The target was a SnoaL-like polyketide cyclase from Actinomycetes.

Target sequence: MSQILLASNEKPAVEELTAPVREFIAAVNADDLPAAMDRLAADSVHHGRISNYRPEGVRVLFRLLRGVLPDLRFEIRDMRVDGDRVVSRIVGTGTHTGSYLNKPPTNRPIAWESVDIATVGRDQHGAMVILERFWDVYADARTWEEIGFIPAVMC

Starting binder sequence: DQKVHILNDEIVATLTDEQIKEVEEIGKEEAKSLTKLSGKFITIKLGDKKYIALVVLDEDNDVWVFLGPL

Backbone model:
């Protein structure tokens, strides 16, 4: 016995919902912040551990982070969709070779995990974009204290 | 003249004009010890409340003060 359920075609496909998050990360990894900012709604609000930001603040913080870690890279390790929300576990890596807090670089590799909860939706042109985001960082405090980098990534 | 941007918008909405000016002056002063594309954390006291702040000097010589609760 089989029953065919007609699927609603009003819901975006998973690939479409995840695209702005994946494209944001890819653009940051490519050091293309204009492309990364294009994945954010102009009036979006982005929440870090300490503060919240408009897109221009997000741009500045990622420029700072790239300056501290010239080889900065993010990798999405897990991704789930729940309605209009995309939850991603993201690993950041880099080598502390840039200046931060006017202190010399430690030249040590670092890695940290983060959780990104992005609400996505369509902009005025029909493109799927990030409307709101919570990006929280988890780090081993002992490791971060040894390299003196915790304050930059905790934002 | 150096431009100062202040965020978190929710905290900024709770500040008086005089307190906003005070944050701008603190941000400019703290930025003097920064190189471009670098930042530092400070504590800012406004009245009876304390805030953590990340002060950043960007590549255009603008100052950013990202406020958070302490």

All structures and changes in binding described here were computed, not measured.

The first trial made Asp9Val and Glu59Lys in the starting binder, which served as the reference, the best design so far. Asp9 had a salt bridge to target Arg54 and a backbone hydrogen bond to target Asn52, while Glu59 paired with target Arg63. The predicted outcome for engagement of the target was a large loss. No reliable pose emerged, perhaps because both arginines had lost their acidic partners.

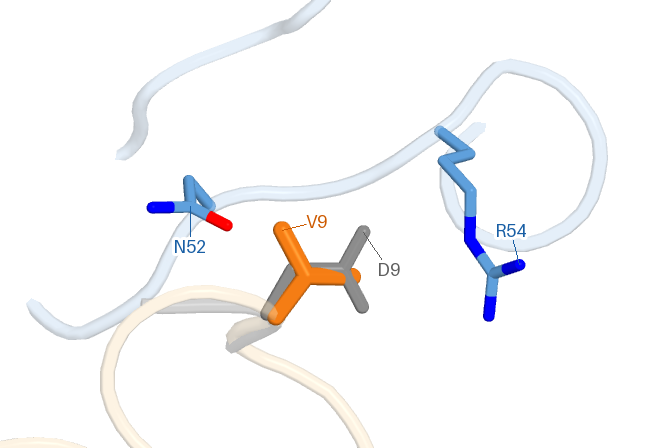
Asp9Val overlaid on the reference pose near target Asn52 and Arg54, with the old side chain gray, the new one orange and target residues blue. In every panel, a dashed line is a polar contact in that particular model; the discussion ignores those that don't recur across predictions.

Trial 2 combined Glu59Tyr, Phe66Leu and Leu67Gln. Glu59 paired with target Arg63, Phe66 packed against target Tyr53, Gly57 and Leu61, and Leu67's backbone hydrogen-bonded to target Ser51. The computed effect on binding was strongly detrimental. The binder could not be placed with confidence; losing a charge pair and an aromatic ring together may have been responsible.

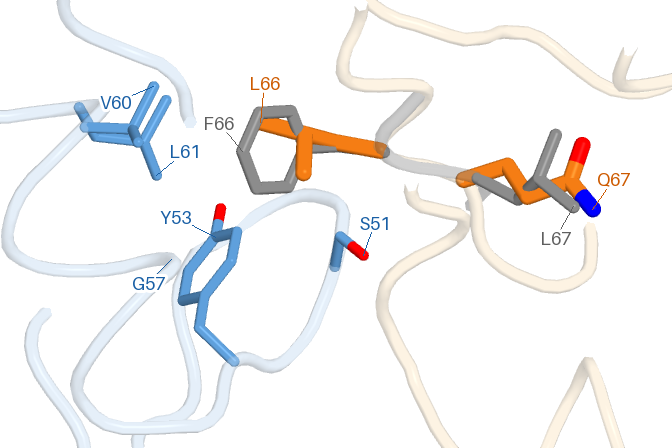
Phe66Leu and Leu67Gln overlaid on the reference pose, with target Ser51, Tyr53, Gly57 and Leu61.

Trial 3 introduced Ile6Arg and Leu34Pro, at residues that only grazed target Arg54 and Asn102, respectively. Predicted recognition of the target was poorer than in the reference, and the pose was uncertain. Such faint contacts did not explain the loss, though proline may have strained the binder's loop.

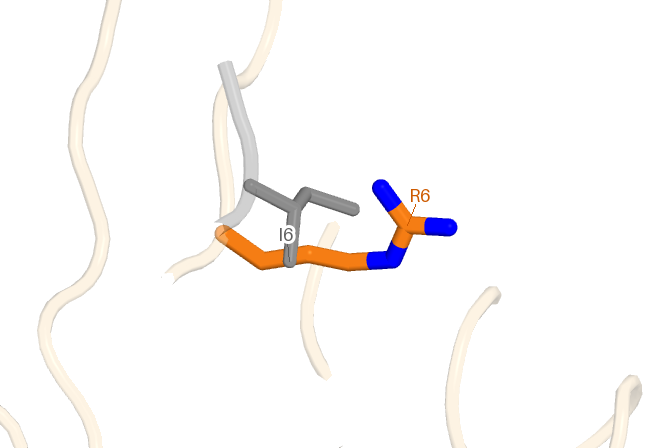
Ile6Arg, with no target residue close enough to be drawn.

Trial 4 paired Ser33Gln with Leu67Lys. The old residues made backbone hydrogen bonds to target Asn102 and Ser51, respectively. The variant was expected to be far less able to bind, and it had no dependable pose. Backbone bonds can survive substitution, so the new side chains' length or charge was a possible cause.

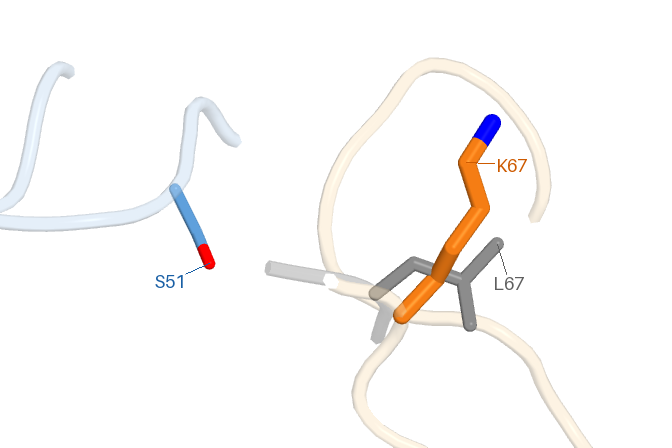
Leu67Lys beside target Ser51.

Trial 5 made Glu10Asp, Ser33Arg and Phe66Leu. Glu10 brushed target Asn52, Ser33's backbone bonded to target Asn102, and Phe66 rested on target Tyr53, Gly57 and Leu61. The modelled outcome for target engagement was a steep loss, with no trustworthy pose. Leucine at 66 had now appeared in two weaker variants, suggesting, without proving, that the ring mattered.

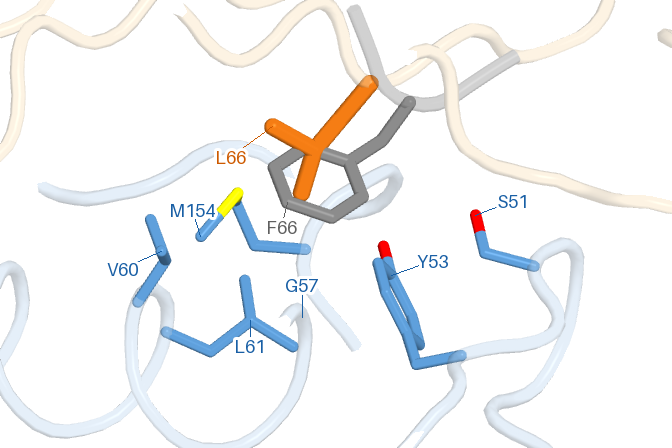
Phe66Leu among target Tyr53, Gly57, Val60 and Leu61.

Trial 6 tested Trp64Met and Phe66Tyr on the binder's fourth strand. Trp64 covered target Glu56, Gly57 and Val60, and Phe66 met target Tyr53, Gly57 and Leu61. The predicted effect on binding was highly detrimental, and the placement was unreliable. A helical glycine leaves room for flat rings to lie close; methionine may have covered that surface poorly, or tyrosine's hydroxyl may have lacked a partner.

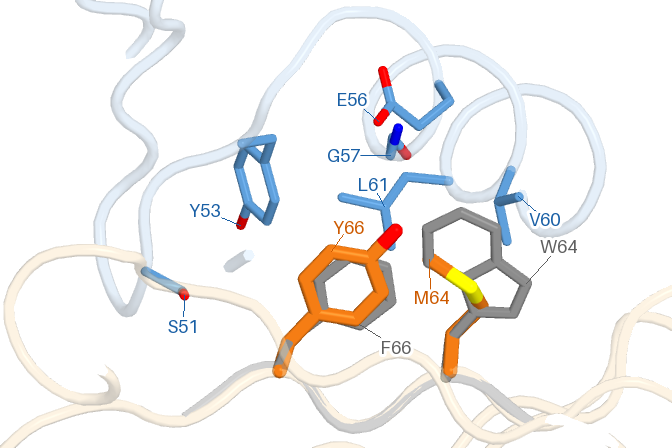
Trp64Met and Phe66Tyr overlaid on the reference pose, with target Tyr53, Glu56, Gly57, Val60 and Leu61.

Trial 7 brought in Leu37Phe and Leu54Tyr, on the second and third strands. The leucines lay against target Arg63 and Cys155, respectively. Computed recognition was much poorer than in the reference. No convincing complex was found, possibly because the rings needed more room than was available.

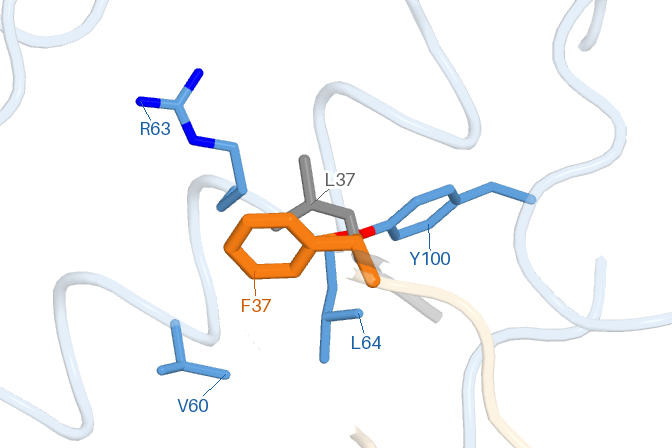
Leu37Phe near target Val60, Arg63, Leu64 and Tyr100.

Trial 8 joined Leu54Met with Trp64Lys. Leu54 contacted target Cys155, and Trp64 lay over target Glu56, Gly57 and Val60. The binder was predicted to be much less able to bind, and its pose was unresolved. Lysine might have paired with target Glu56, but probably could not replace the ring's broad packing.

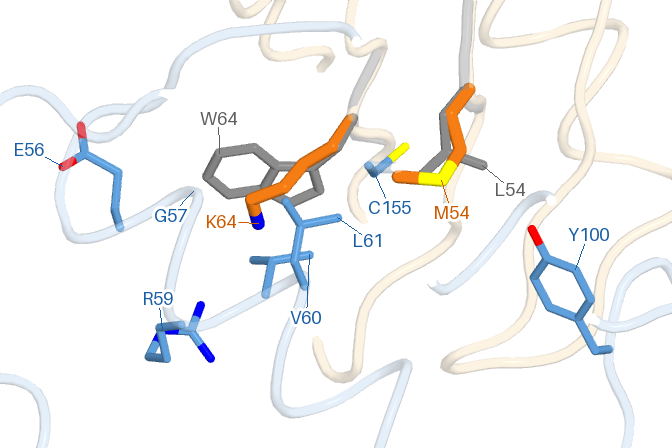
Leu54Met and Trp64Lys overlaid on the reference pose, with target Glu56, Gly57, Val60 and Cys155.

Trial 9 made Ser38Met, Trp64Gln and Pro69Met. Ser38 skimmed target Leu64 and Asn102, Trp64 packed on target Glu56, Gly57 and Val60, and Pro69 grazed target Ile50. The expected outcome for engagement was a large loss, again without a credible pose. Every replacement of Trp64 had fared badly, pointing to a need for tryptophan, although none was tested alone.

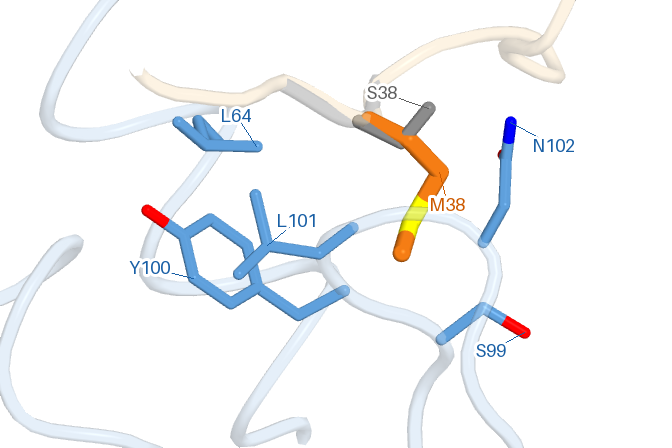
Ser38Met overlaid on the reference pose, near target Leu64, Tyr100, Leu101 and Asn102.

Trial 10 introduced Leu34Ala and Gly39Ala. Leu34 lightly touched target Asn102, while Gly39, on the second strand, shared a backbone-to-backbone hydrogen bond with target Leu101. The predicted effect on binding was strongly favorable, and both mutations entered the reference. Ala34 had no stable contact, but binder Ala39 and Leu37 now packed against target Leu64. The bond to target Leu101 disappeared, as did Asp9's bond to target Asn52. The added nonpolar packing plausibly outweighed those losses.

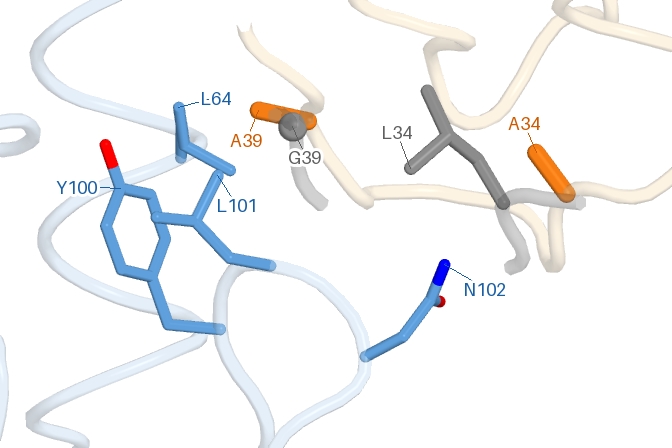
Gly39Ala and Leu34Ala with target Leu64, Tyr100, Leu101 and Asn102.

Trial 11 tested Ala39Met and Glu59Asp, where Ala39 touched target Leu64 and Glu59 paired with target Arg63. Modelled recognition was poorer than in the reference. Met39 reached target Tyr100 as well as Leu64, Asp59 kept the salt bridge, and binder Val56 gained contact with target Leu64. However, binder Phe66 lost target Leu61, so the bulkier methionine or shorter acid may have displaced more valuable packing.

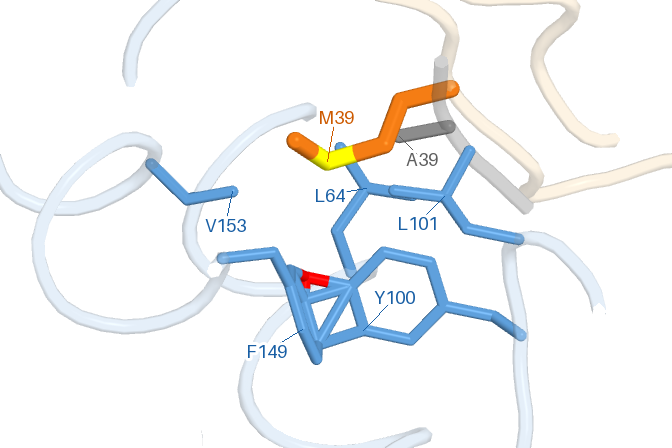
Ala39Met near target Leu64, Tyr100 and Leu101.

Trial 12 combined Leu7Tyr and Leu67Ala. Leu7, on the first strand, now leaned on target Arg54, and Leu67's backbone bonded to target Ser51. The variant was predicted to be about as able to bind as the reference, and was not kept. Tyr7 packed on target Tyr53 and Arg54 and hydrogen-bonded to target Glu56, while Ala67 preserved the backbone bond. Binder Asn8 lost its bond to target Asn52 and Asp9 its packing on target Arg54, perhaps cancelling the gains.

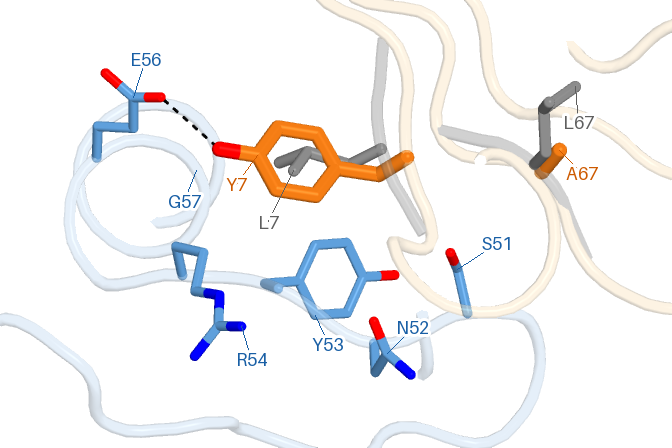
Leu7Tyr and Leu67Ala with target Ser51, Tyr53, Arg54 and Glu56.

Trial 13 made Glu10Arg and Glu59Arg. Glu10 sat at the edge of target Asn52, and Glu59 paired with target Arg63. The computed outcome for engagement was a severe loss, with no reliable placement. Two charge reversals facing an arginine-bearing surface probably introduced repulsion.

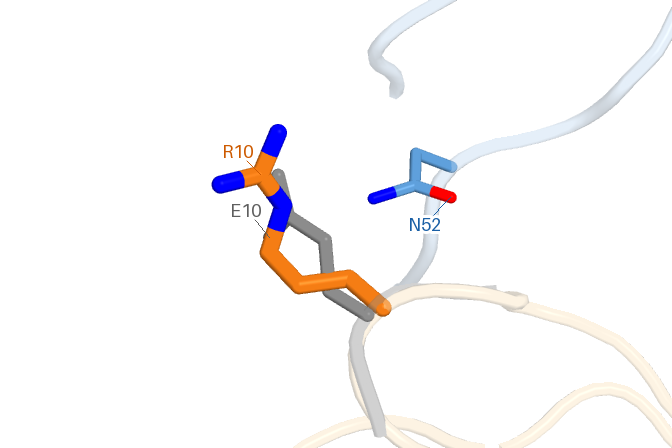
Glu10Arg overlaid on the reference pose beside target Asn52.

Trial 14 introduced Leu7Gln and Leu54Gln. Leu7 packed on target Arg54, whereas Leu54 by now only grazed target Leu61 and Cys155. The predicted effect on binding was favorable, and both mutations were carried forward. Gln7 kept the packing and hydrogen-bonded to the backbone of target Arg54, Gln54 remained peripheral, and binder Val56 gained contact with target Leu64. The new hydrogen bond offered a likely explanation.

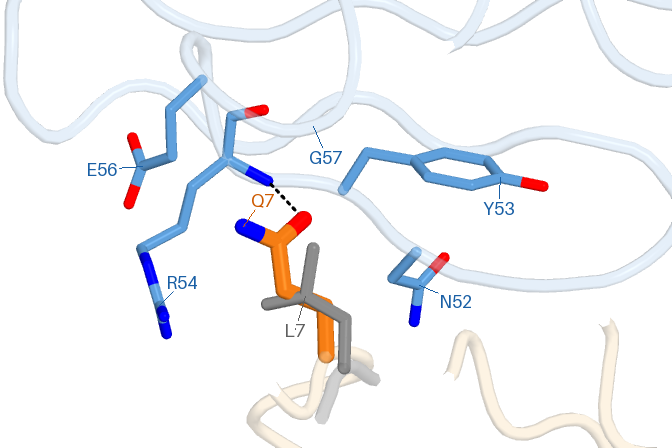
Leu7Gln near target Tyr53, Arg54 and Glu56.

Trial 15 tested Gln7Arg and Glu59Gln, at the binder's hydrogen bond to target Arg54 and its salt bridge to target Arg63. Predicted recognition was far poorer than in the reference. Arg7 lost the bond and placed a positive charge beside target Arg54, while Gln59 merely packed on target Arg63. Binder Asp9 also lost packing on target Arg54, and Glu10 a hydrogen bond to target Asn52. Poorer charge matching at both arginines was the probable cause.

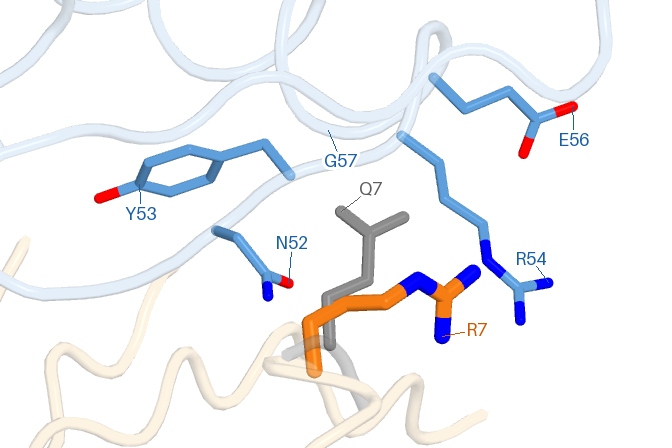
Gln7Arg near target Asn52, Arg54 and Glu56.

Trial 16 made Ala34Leu, Phe41Met and Leu67Val. Ala34 had no stable contact, Phe41 packed on target Ile50 and Leu101, and Leu67's backbone bonded to target Ser51. The variant was expected to be better able to bind, and became the reference. The restored Leu34 made no lasting contact, Met41 retained only target Ile50, and Val67 kept the backbone bond. These contacts did not explain the gain, though valine's preference for strands may have helped.

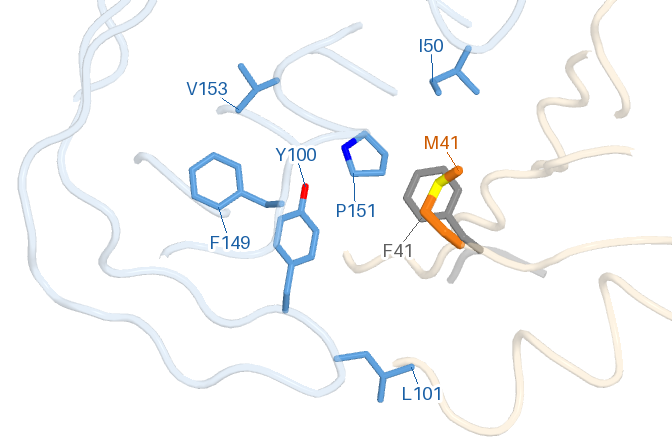
Phe41Met near target Ile50, Leu101 and Pro151.

Trial 17 paired Asp9Glu with Gln54Leu. Asp9 packed against target Arg54 and formed a salt bridge with it, while Gln54 brushed target Leu61, Leu64 and Ala152. The modelled outcome for engagement was essentially no change, so the reference stood. Glu9 kept both interactions and Leu54 packed on target Pro151, but binder Gln7 lost contact with target Tyr53 and Val56 with target Val60. The exchanges apparently balanced.

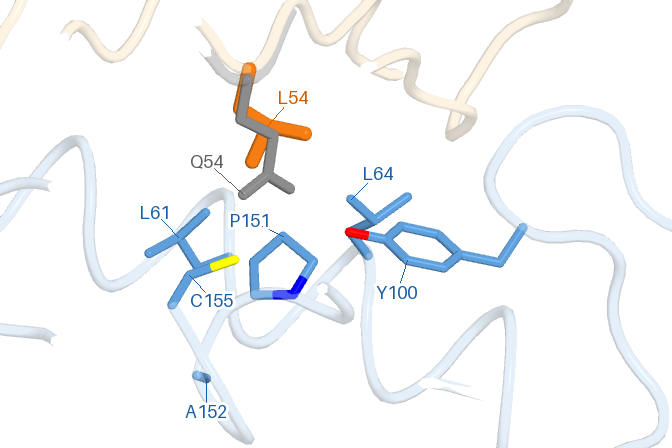
Gln54Leu near target Leu61, Leu64, Pro151 and Ala152.

The best design came from trial 16 and differed from the start by Leu7Gln, Gly39Ala, Phe41Met, Leu54Gln and Leu67Val. It had a confidently modelled interface and was predicted to bind far better than the starting binder.

Final binder sequence: DQKVHIQNDEIVATLTDEQIKEVEEIGKEEAKSLTKLSAKMITIKLGDKKYIAQVVLDEDNDVWVFVGPL

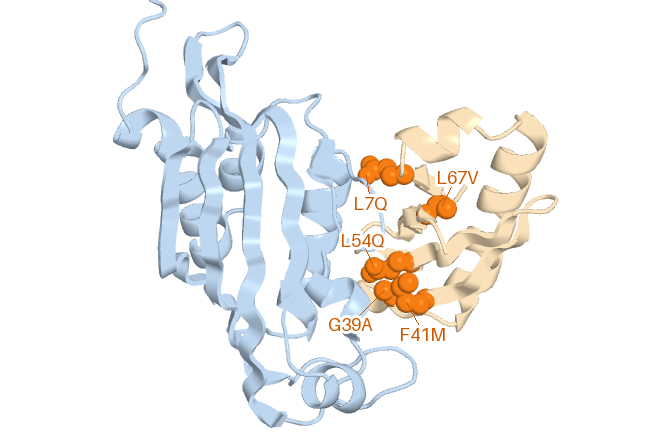
The final complex, with the target pale blue, the binder pale orange and side chains that differ from the start as orange spheres.

Because mutations always came in groups, preferences at single positions remained inferences. The predictions favored binder Trp64 and Phe66 lying across the target helix around Gly57, flanked by acids: aspartate or glutamate at 9 for target Arg54, and glutamate at 59 for target Arg63. They also favored glutamine at 7 to reach the backbone of target Arg54, with binder Asn8 and Glu10 hydrogen-bonding to target Asn52.

Nonpolar support came from binder Leu37 on target Arg63, a small Ala39 near target Leu64 and Tyr100, Met41 on target Ile50, and Val56 on target Val60 and Leu64. Position 67 bonded to target Ser51 through its backbone and suited a nonpolar residue, while 54 accepted glutamine or leucine. The predictions argued against replacing the aromatic pair, removing the acids, adding positive charge near the target's arginines, putting long polar side chains at 33 or 67, or adding bulk at 37 and 39.